# Designing a minibinder against a Burkholderia Fis family transcriptional regulator

Target sequence: MLVRCSPITINRITELRNTTACPHIMSRKNRGRTPLTKEMLLPMSASAVRKLSLENHLMLAVLKSGQGNKDAMVSLLRVLYMTWFLSERTEPVTDVATLLDVESSLETSIEAAAQGLGWQLSDEIVSAIEHVLLGFDRLISYAPKYRYQEAWDRLCRFVASERQSPLPDSQLGKV

Starting binder sequence: MTLFERIKKVMKEDEEAKGYIKIADEAVEEGNISFALVVAYFFLKQYIKENDDVDDEVYDYLKEAKKVADKYMAQ

Modelled complex:
Amino acid sequence: MLVRCSPITINRITELRNTTACPHIMSRKNRGRTPLTKEMLLPMSASAVRKLSLENHLMLAVLKSGQGNKDAMVSLLRVLYMTWFLSERTEPVTDVATLLDVESSLETSIEAAAQGLGWQLSDEIVSAIEHVLLGFDRLISYAPKYRYQEAWDRLCRFVASERQSPLPDSQLGKV
Amino acid sequence: MTLFERIKKVMKEDEEAKGYIKIADEAVEEGNISFALVVAYFFLKQYIKENDDVDDEVYDYLKEAKKVADKYMAQ
């Protein structure tokens, strides 16, 4: 008889929704009216950029180790979508085809983990993920904080939606 | 026992920490104890978020590791 451990369904969108701090998702009226302060027109501090960058690159290293975990995988997925939302209104730092390749590879890895095969990355996608992380580092180093907040709000709306991907031409969720 | 060795005992009890342990051990082998503690700091942040009943000593470890991580990241 199987032990009563039912596997939890692991799904890219569900895990992203569950781990993304979205206190404003319930009230658009309250969220979109935050007045711009002088501080919000400035980018985050160099120290804050270094902290986010180090954390993100560490998550990649954890996954490359062959001994990754769910939090690391979902963190990379979040950075992928934040990179898209931050770059959508500026000149892109990473082309869309690269973002799509990373998204597809992360989906494959999450599906494998759901089947009990561990939290790992294919070797051939690691370089592309590194490019995405470096692009994210650049974007957050000069984006005004209000732009970062707007990108975060768009991420929150995406995870609350029925959409399977915010990326153009993504094949995820299609038969 | 060193701070890192105390944190590593917590890490060894958590299946989610295996990747962190590998990276931290490599840093120690290279003589970079500060970076090993940065790795441990990020593990402890995740650990506290994911667990409801965390021993008080783990919060003390987080405070100490944060000092090292903040200094490391300020450079």

Every structure and effect on binding described here is computed, not measured.

## 1. Leucine in place of Phe42

Problem: The starting design is the first template, the sequence being mutated. What does leucine in place of its Phe42 do?

Solution: Predicted binding is far weaker. Phe42, in binder helix 3, lies against target Lys51, Leu54, Glu55 and Leu58, whereas the mutant cannot be placed reliably. Leucine probably covers too little of this surface.

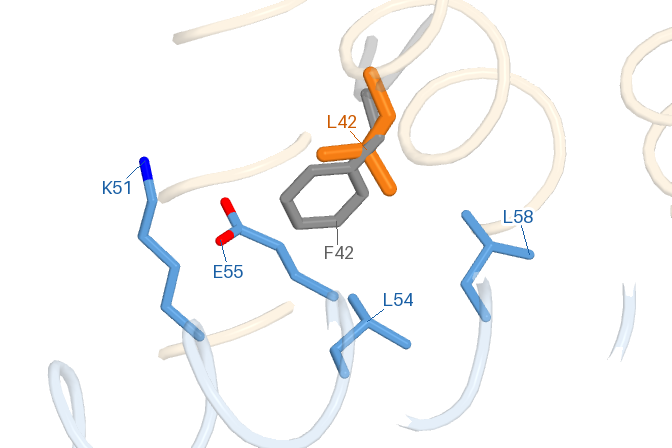
Leucine (orange) in place of binder Phe42 (gray), with target Lys51, Leu54, Glu55 and Leu58 in blue. Throughout, dashed lines are the polar contacts of just the one model drawn; the discussion ignores those that don't recur across predictions.

## 2. Tyrosine in place of Phe42

Problem: How does tyrosine in place of binder Phe42 fare?

Solution: Predicted binding is essentially unchanged, so phenylalanine stays. The ring still covers target Leu54, Glu55 and Leu58, suggesting that its shape is what matters. It leaves target Lys51, which forms a salt bridge with binder Asp70.

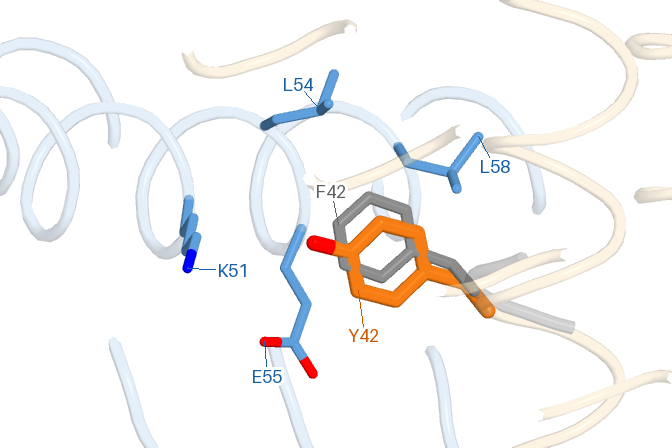
Tyrosine in place of binder Phe42, with target Lys51, Leu54, Glu55 and Leu58.

## 3. Phenylalanine in place of Tyr72

Problem: In binder helix 4, what follows from phenylalanine in place of Tyr72?

Solution: The mutation is computed to be neutral and is not kept. Either ring rests on target Leu54, so the hydroxyl seems dispensable.

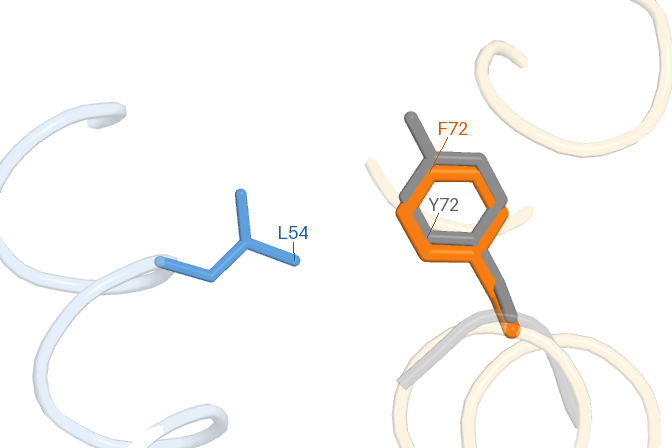
Phenylalanine in place of binder Tyr72, beside target Leu54.

## 4. Histidine in place of Met73

Problem: What happens next door, with histidine in place of binder Met73?

Solution: Predicted binding is reduced. Both residues touch target Lys51 and Leu54 and make a backbone hydrogen bond to target Arg50. Histidine adds another to target Ser47, and binder Phe35 settles against Leu54, so the contacts do not explain the loss.

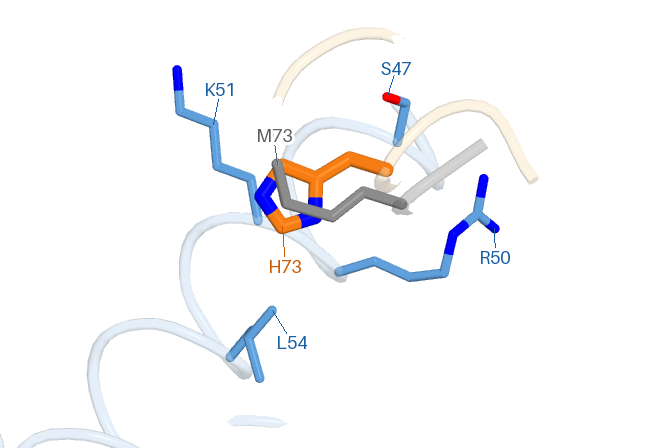
Histidine in place of binder Met73, with target Ser47, Arg50, Lys51 and Leu54.

## 5. Tryptophan in place of Tyr72

Problem: What is the effect of tryptophan in place of binder Tyr72?

Solution: It is expected to hurt binding. Contact with target Leu54 persists, but since tyrosine and phenylalanine perform alike, the larger double ring may fit less comfortably.

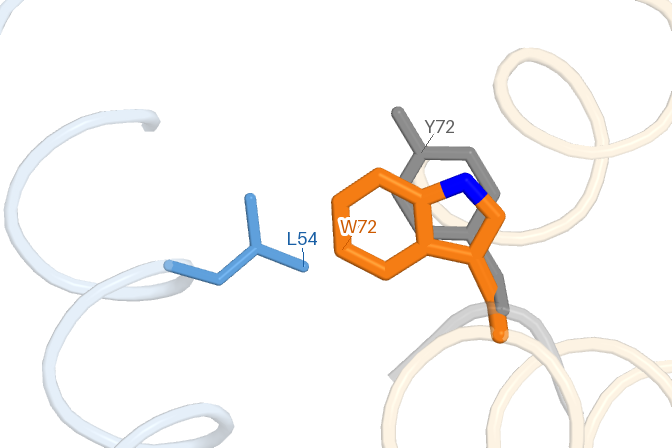
Tryptophan in place of binder Tyr72, beside target Leu54.

## 6. Lysine in place of Gln46

Problem: What does lysine in place of Gln46 do in binder helix 3?

Solution: Predicted binding stays about the same, and the template keeps glutamine. Lysine retains the contact with target Asp71 and adds a salt bridge to it. However, binder Glu16 now lies near that aspartate, and their repulsion may offset any gain.

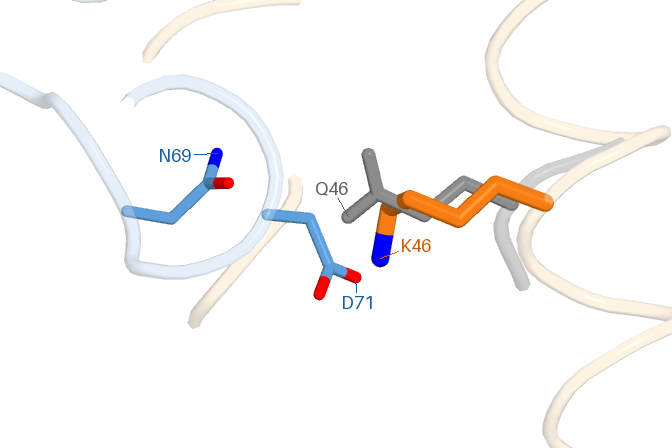
Lysine in place of binder Gln46, with target Asn69 and Asp71.

## 7. Tryptophan in place of Phe42

Problem: How does the binder respond to tryptophan in place of its Phe42?

Solution: The mutation is computed to be highly unfavorable. No dependable complex emerges. The space that phenylalanine fills around target Leu54 and Leu58 apparently suits a single aromatic ring but not a double one.

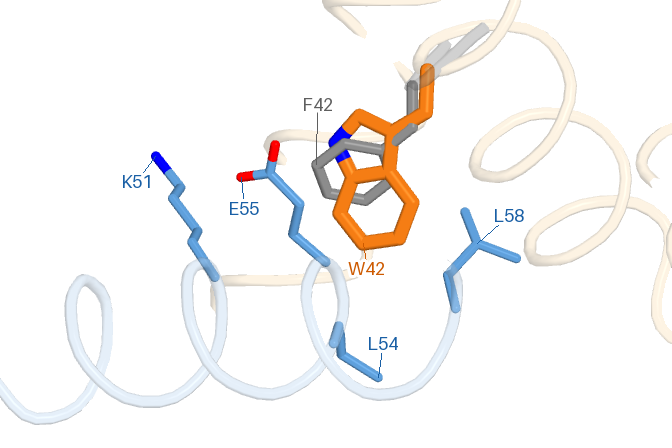
Tryptophan in place of binder Phe42, with target Lys51, Leu54, Glu55 and Leu58.

## 8. Glutamine in place of Gly19

Problem: In binder helix 2, what comes of glutamine in place of Gly19?

Solution: Predicted binding is greatly reduced. Gly19 and target Gln67 share a hydrogen bond between their backbones, while the mutant's position is uncertain. Such a close approach probably leaves no room for a long side chain.

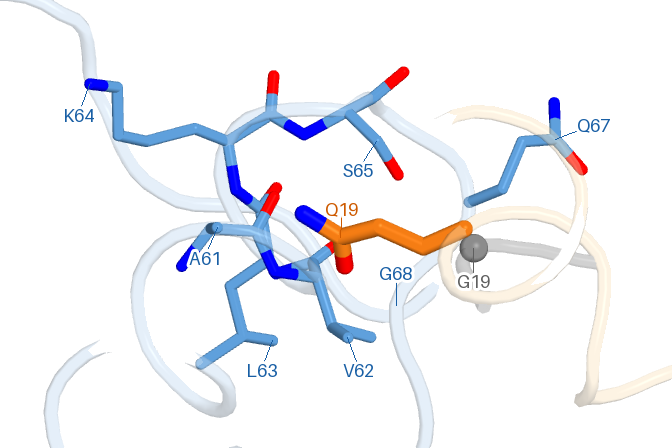
Glutamine in place of binder Gly19, overlaid on the template's pose near target Val62, Ser65 and Gln67.

## 9. Asparagine in place of Ile23

Problem: One turn further along, how does asparagine in place of binder Ile23 compare?

Solution: It is far inferior by the score. Isoleucine nestles against target Leu58, Ala61 and Val62; with asparagine, no convincing bound arrangement appears. A polar amide is presumably a poor match for this hydrophobic patch.

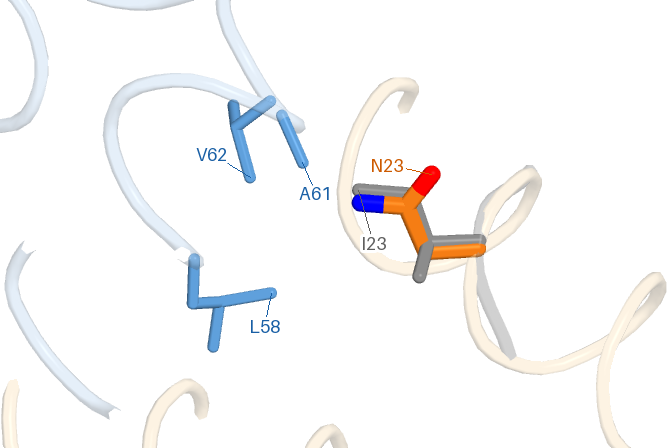
Asparagine in place of binder Ile23, overlaid on the template's pose near target Leu58, Ala61 and Val62.

## 10. Arginine in place of Lys18

Problem: What does arginine in place of Lys18 do in binder helix 2?

Solution: Predicted binding is effectively unchanged, so lysine remains. Both long, positive side chains lean on target Gln67 and seem interchangeable.

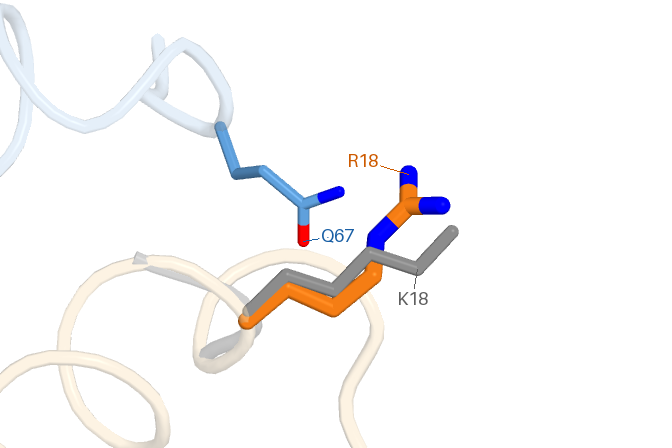
Arginine in place of binder Lys18, beside target Gln67.

## 11. Alanine in place of Val38

Problem: In binder helix 3, what results from alanine in place of Val38?

Solution: Predicted binding is much weaker. Valine presses against target Leu54, and the mutant has no trustworthy placement. Removing two methyl groups likely leaves a gap in the hydrophobic packing.

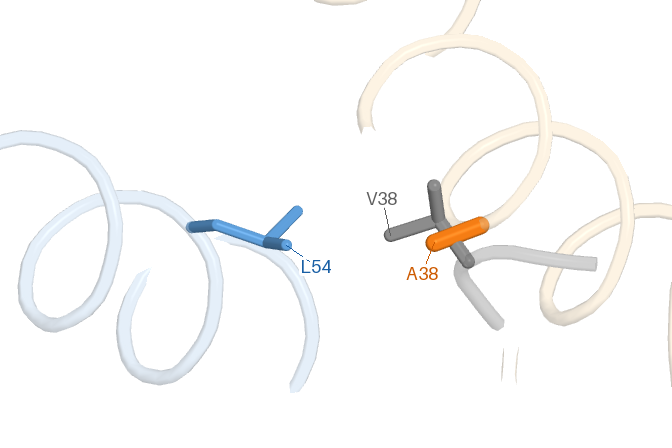
Alanine in place of binder Val38, beside target Leu54.

## 12. Lysine in place of Phe42

Problem: What happens with lysine in place of binder Phe42?

Solution: This is expected to hurt binding severely. The complex can no longer be modelled with confidence. Lysine could in principle pair with target Glu55, but a flexible, charged chain probably cannot replace the ring over target Leu54 and Leu58.

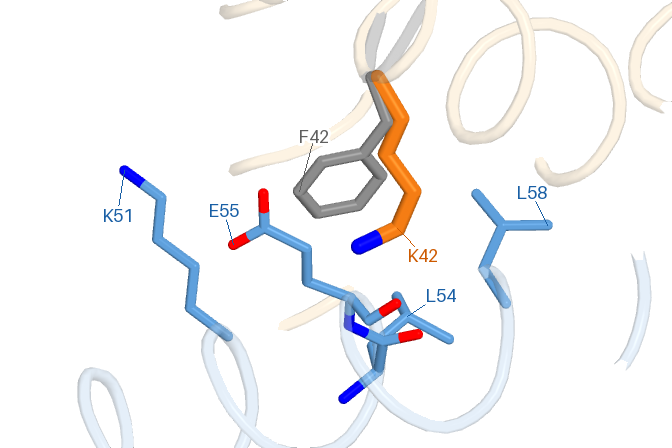
Lysine in place of binder Phe42, overlaid on the template's pose near target Lys51, Leu54, Glu55 and Leu58.

## 13. Asparagine in place of Glu16

Problem: How does asparagine in place of Glu16 fare in binder helix 2?

Solution: Predicted binding is far stronger, and this mutant becomes the template. Both residues touch target Asn69 and make a backbone hydrogen bond to it, so the contacts offer no explanation. Removing a negative charge in the neighborhood of target Asp71 is one possible cause.

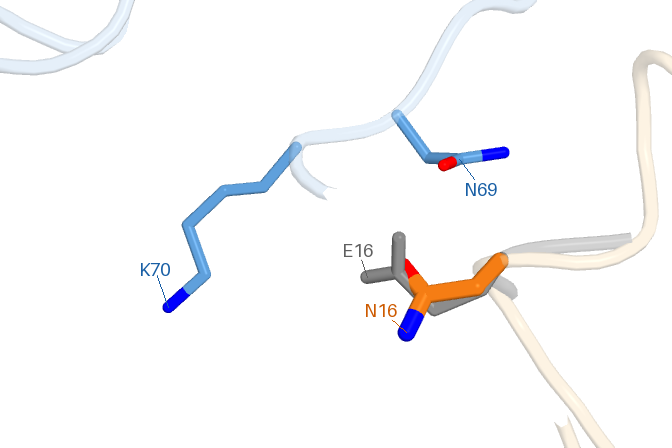
Asparagine in place of binder Glu16, with target Asn69 and Lys70.

## 14. Methionine in place of Phe35

Problem: What follows from methionine in place of Phe35 in binder helix 3?

Solution: The mutant is level with the template by the score and is set aside. Each side chain only grazes target Leu54, so the position probably contributes little.

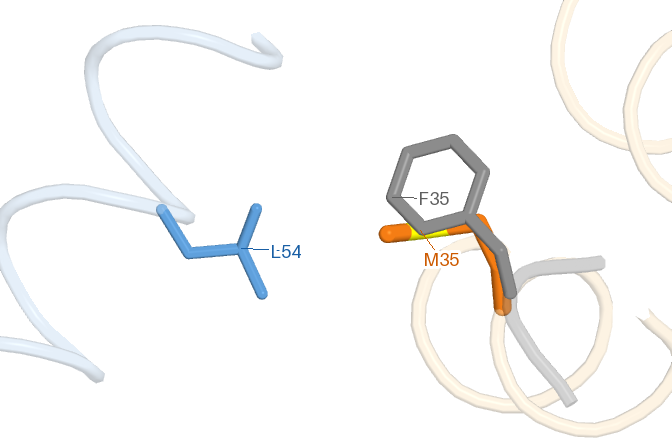
Methionine in place of binder Phe35, beside target Leu54.

## 15. Arginine in place of Asn16

Problem: What is the effect of arginine in place of binder Asn16?

Solution: Predicted binding is about the same, and asparagine stays. The packing and backbone hydrogen bond with target Asn69 survive. That neutral and positive residues perform alike supports the idea that glutamate's charge is a liability here.

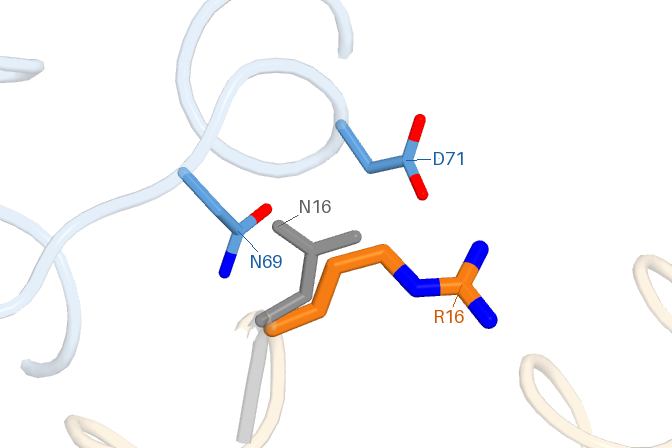
Arginine in place of binder Asn16, with target Asn69 and Asp71.

## 16. Valine in place of Met73

Problem: In binder helix 4, how does valine in place of Met73 compare?

Solution: Predicted binding is improved, and valine joins Asn16 in the template. It keeps the backbone hydrogen bond to target Arg50 and the contact with target Lys51, but trades target Leu54 for packing against Ser47 and Arg50. A compact side chain may sit better here than methionine or histidine.

Target Lys51 also gains a salt bridge with binder Asp70 and exchanges one positive neighbor, binder Lys45, for another, Lys66. That bridge appears without benefit in mutant 2, so it is unlikely to be the whole reason.

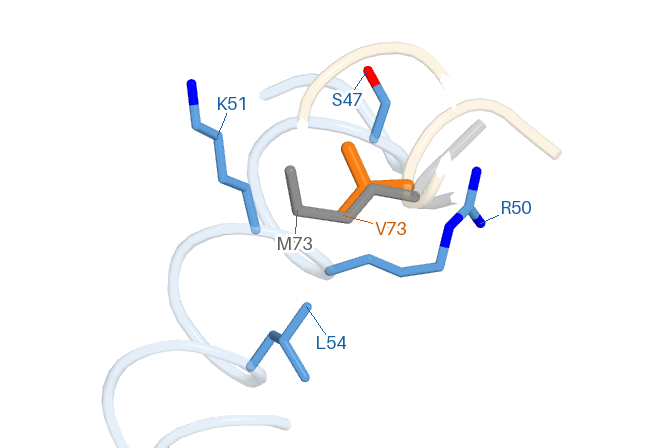
Valine in place of binder Met73, with target Ser47, Arg50, Lys51 and Leu54.

## 17. Tryptophan in place of Glu50

Problem: What comes of tryptophan in place of Glu50 in binder helix 3?

Solution: The mutation is computed to be neutral and is not adopted. Glutamate sits near the similarly charged target Asp71, whereas tryptophan touches and hydrogen-bonds to it. Binder Phe42 also regains contact with target Lys51. Why these apparent gains bring no benefit is unclear.

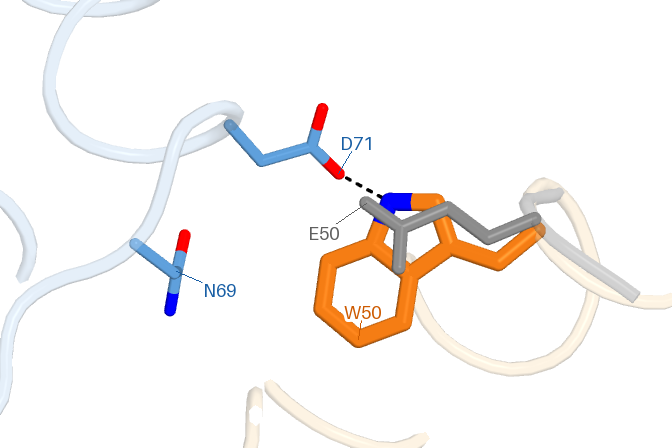
Tryptophan in place of binder Glu50, with target Asn69 and Asp71.

## 18. Arginine in place of Gln46

Problem: What does arginine in place of binder Gln46 do?

Solution: Predicted binding is practically unchanged, and glutamine is retained. Arginine likewise rests against target Asp71, without forming a salt bridge. As with lysine, positive charge here seems to add little.

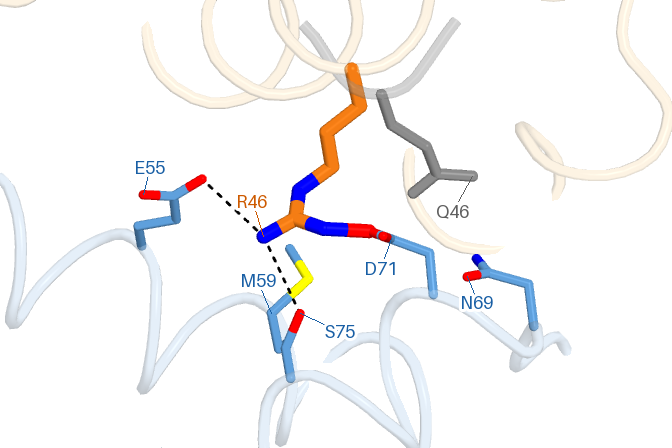
Arginine in place of binder Gln46, with target Glu55, Met59, Asn69, Asp71 and Ser75.

## The resulting design

The best design carries asparagine in place of Glu16 and valine in place of Met73. Its predicted binding is far stronger than the starting design's, and its interface is modelled with confidence.

Final binder sequence: MTLFERIKKVMKEDENAKGYIKIADEAVEEGNISFALVVAYFFLKQYIKENDDVDDEVYDYLKEAKKVADKYVAQ

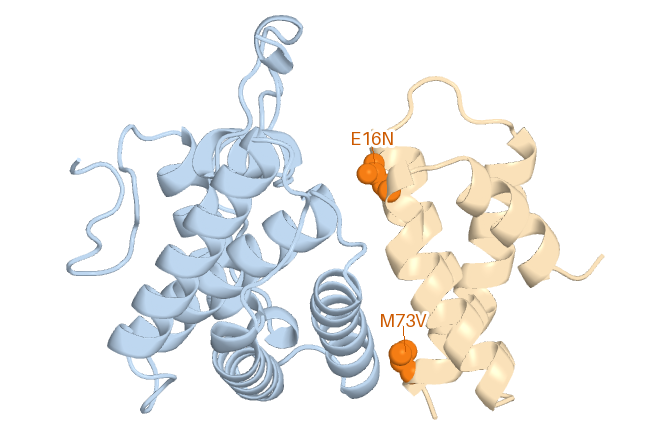
The whole complex, with the target pale blue, the binder pale orange, and binder Asn16 and Val73 as orange spheres.

## What this target wants from a binder

The predictions favor hydrophobic cover for the target helix bearing Leu54, Leu58, Ala61 and Val62. Binder Ile23, Val38 and Phe42 appear central, with the untested Tyr20 and Val39 alongside. Binder positions 42 and 72 do best with phenylalanine or tyrosine.

Around this core, the predictions favor glycine at binder position 19, against target Gln67; a non-acidic residue such as asparagine or arginine at 16, beside target Asn69; and compact valine at 73, near target Ser47 and Arg50. The mutations tried at binder positions 18, 35, 46 and 50 make little computed difference, even when they add polar bonds to target Asp71.

By the same predictions, a binder should avoid glutamate at 16, a long side chain at 19, a polar one at 23, a smaller one at 38, leucine or lysine at 42, tryptophan at 42 or 72, and histidine at 73.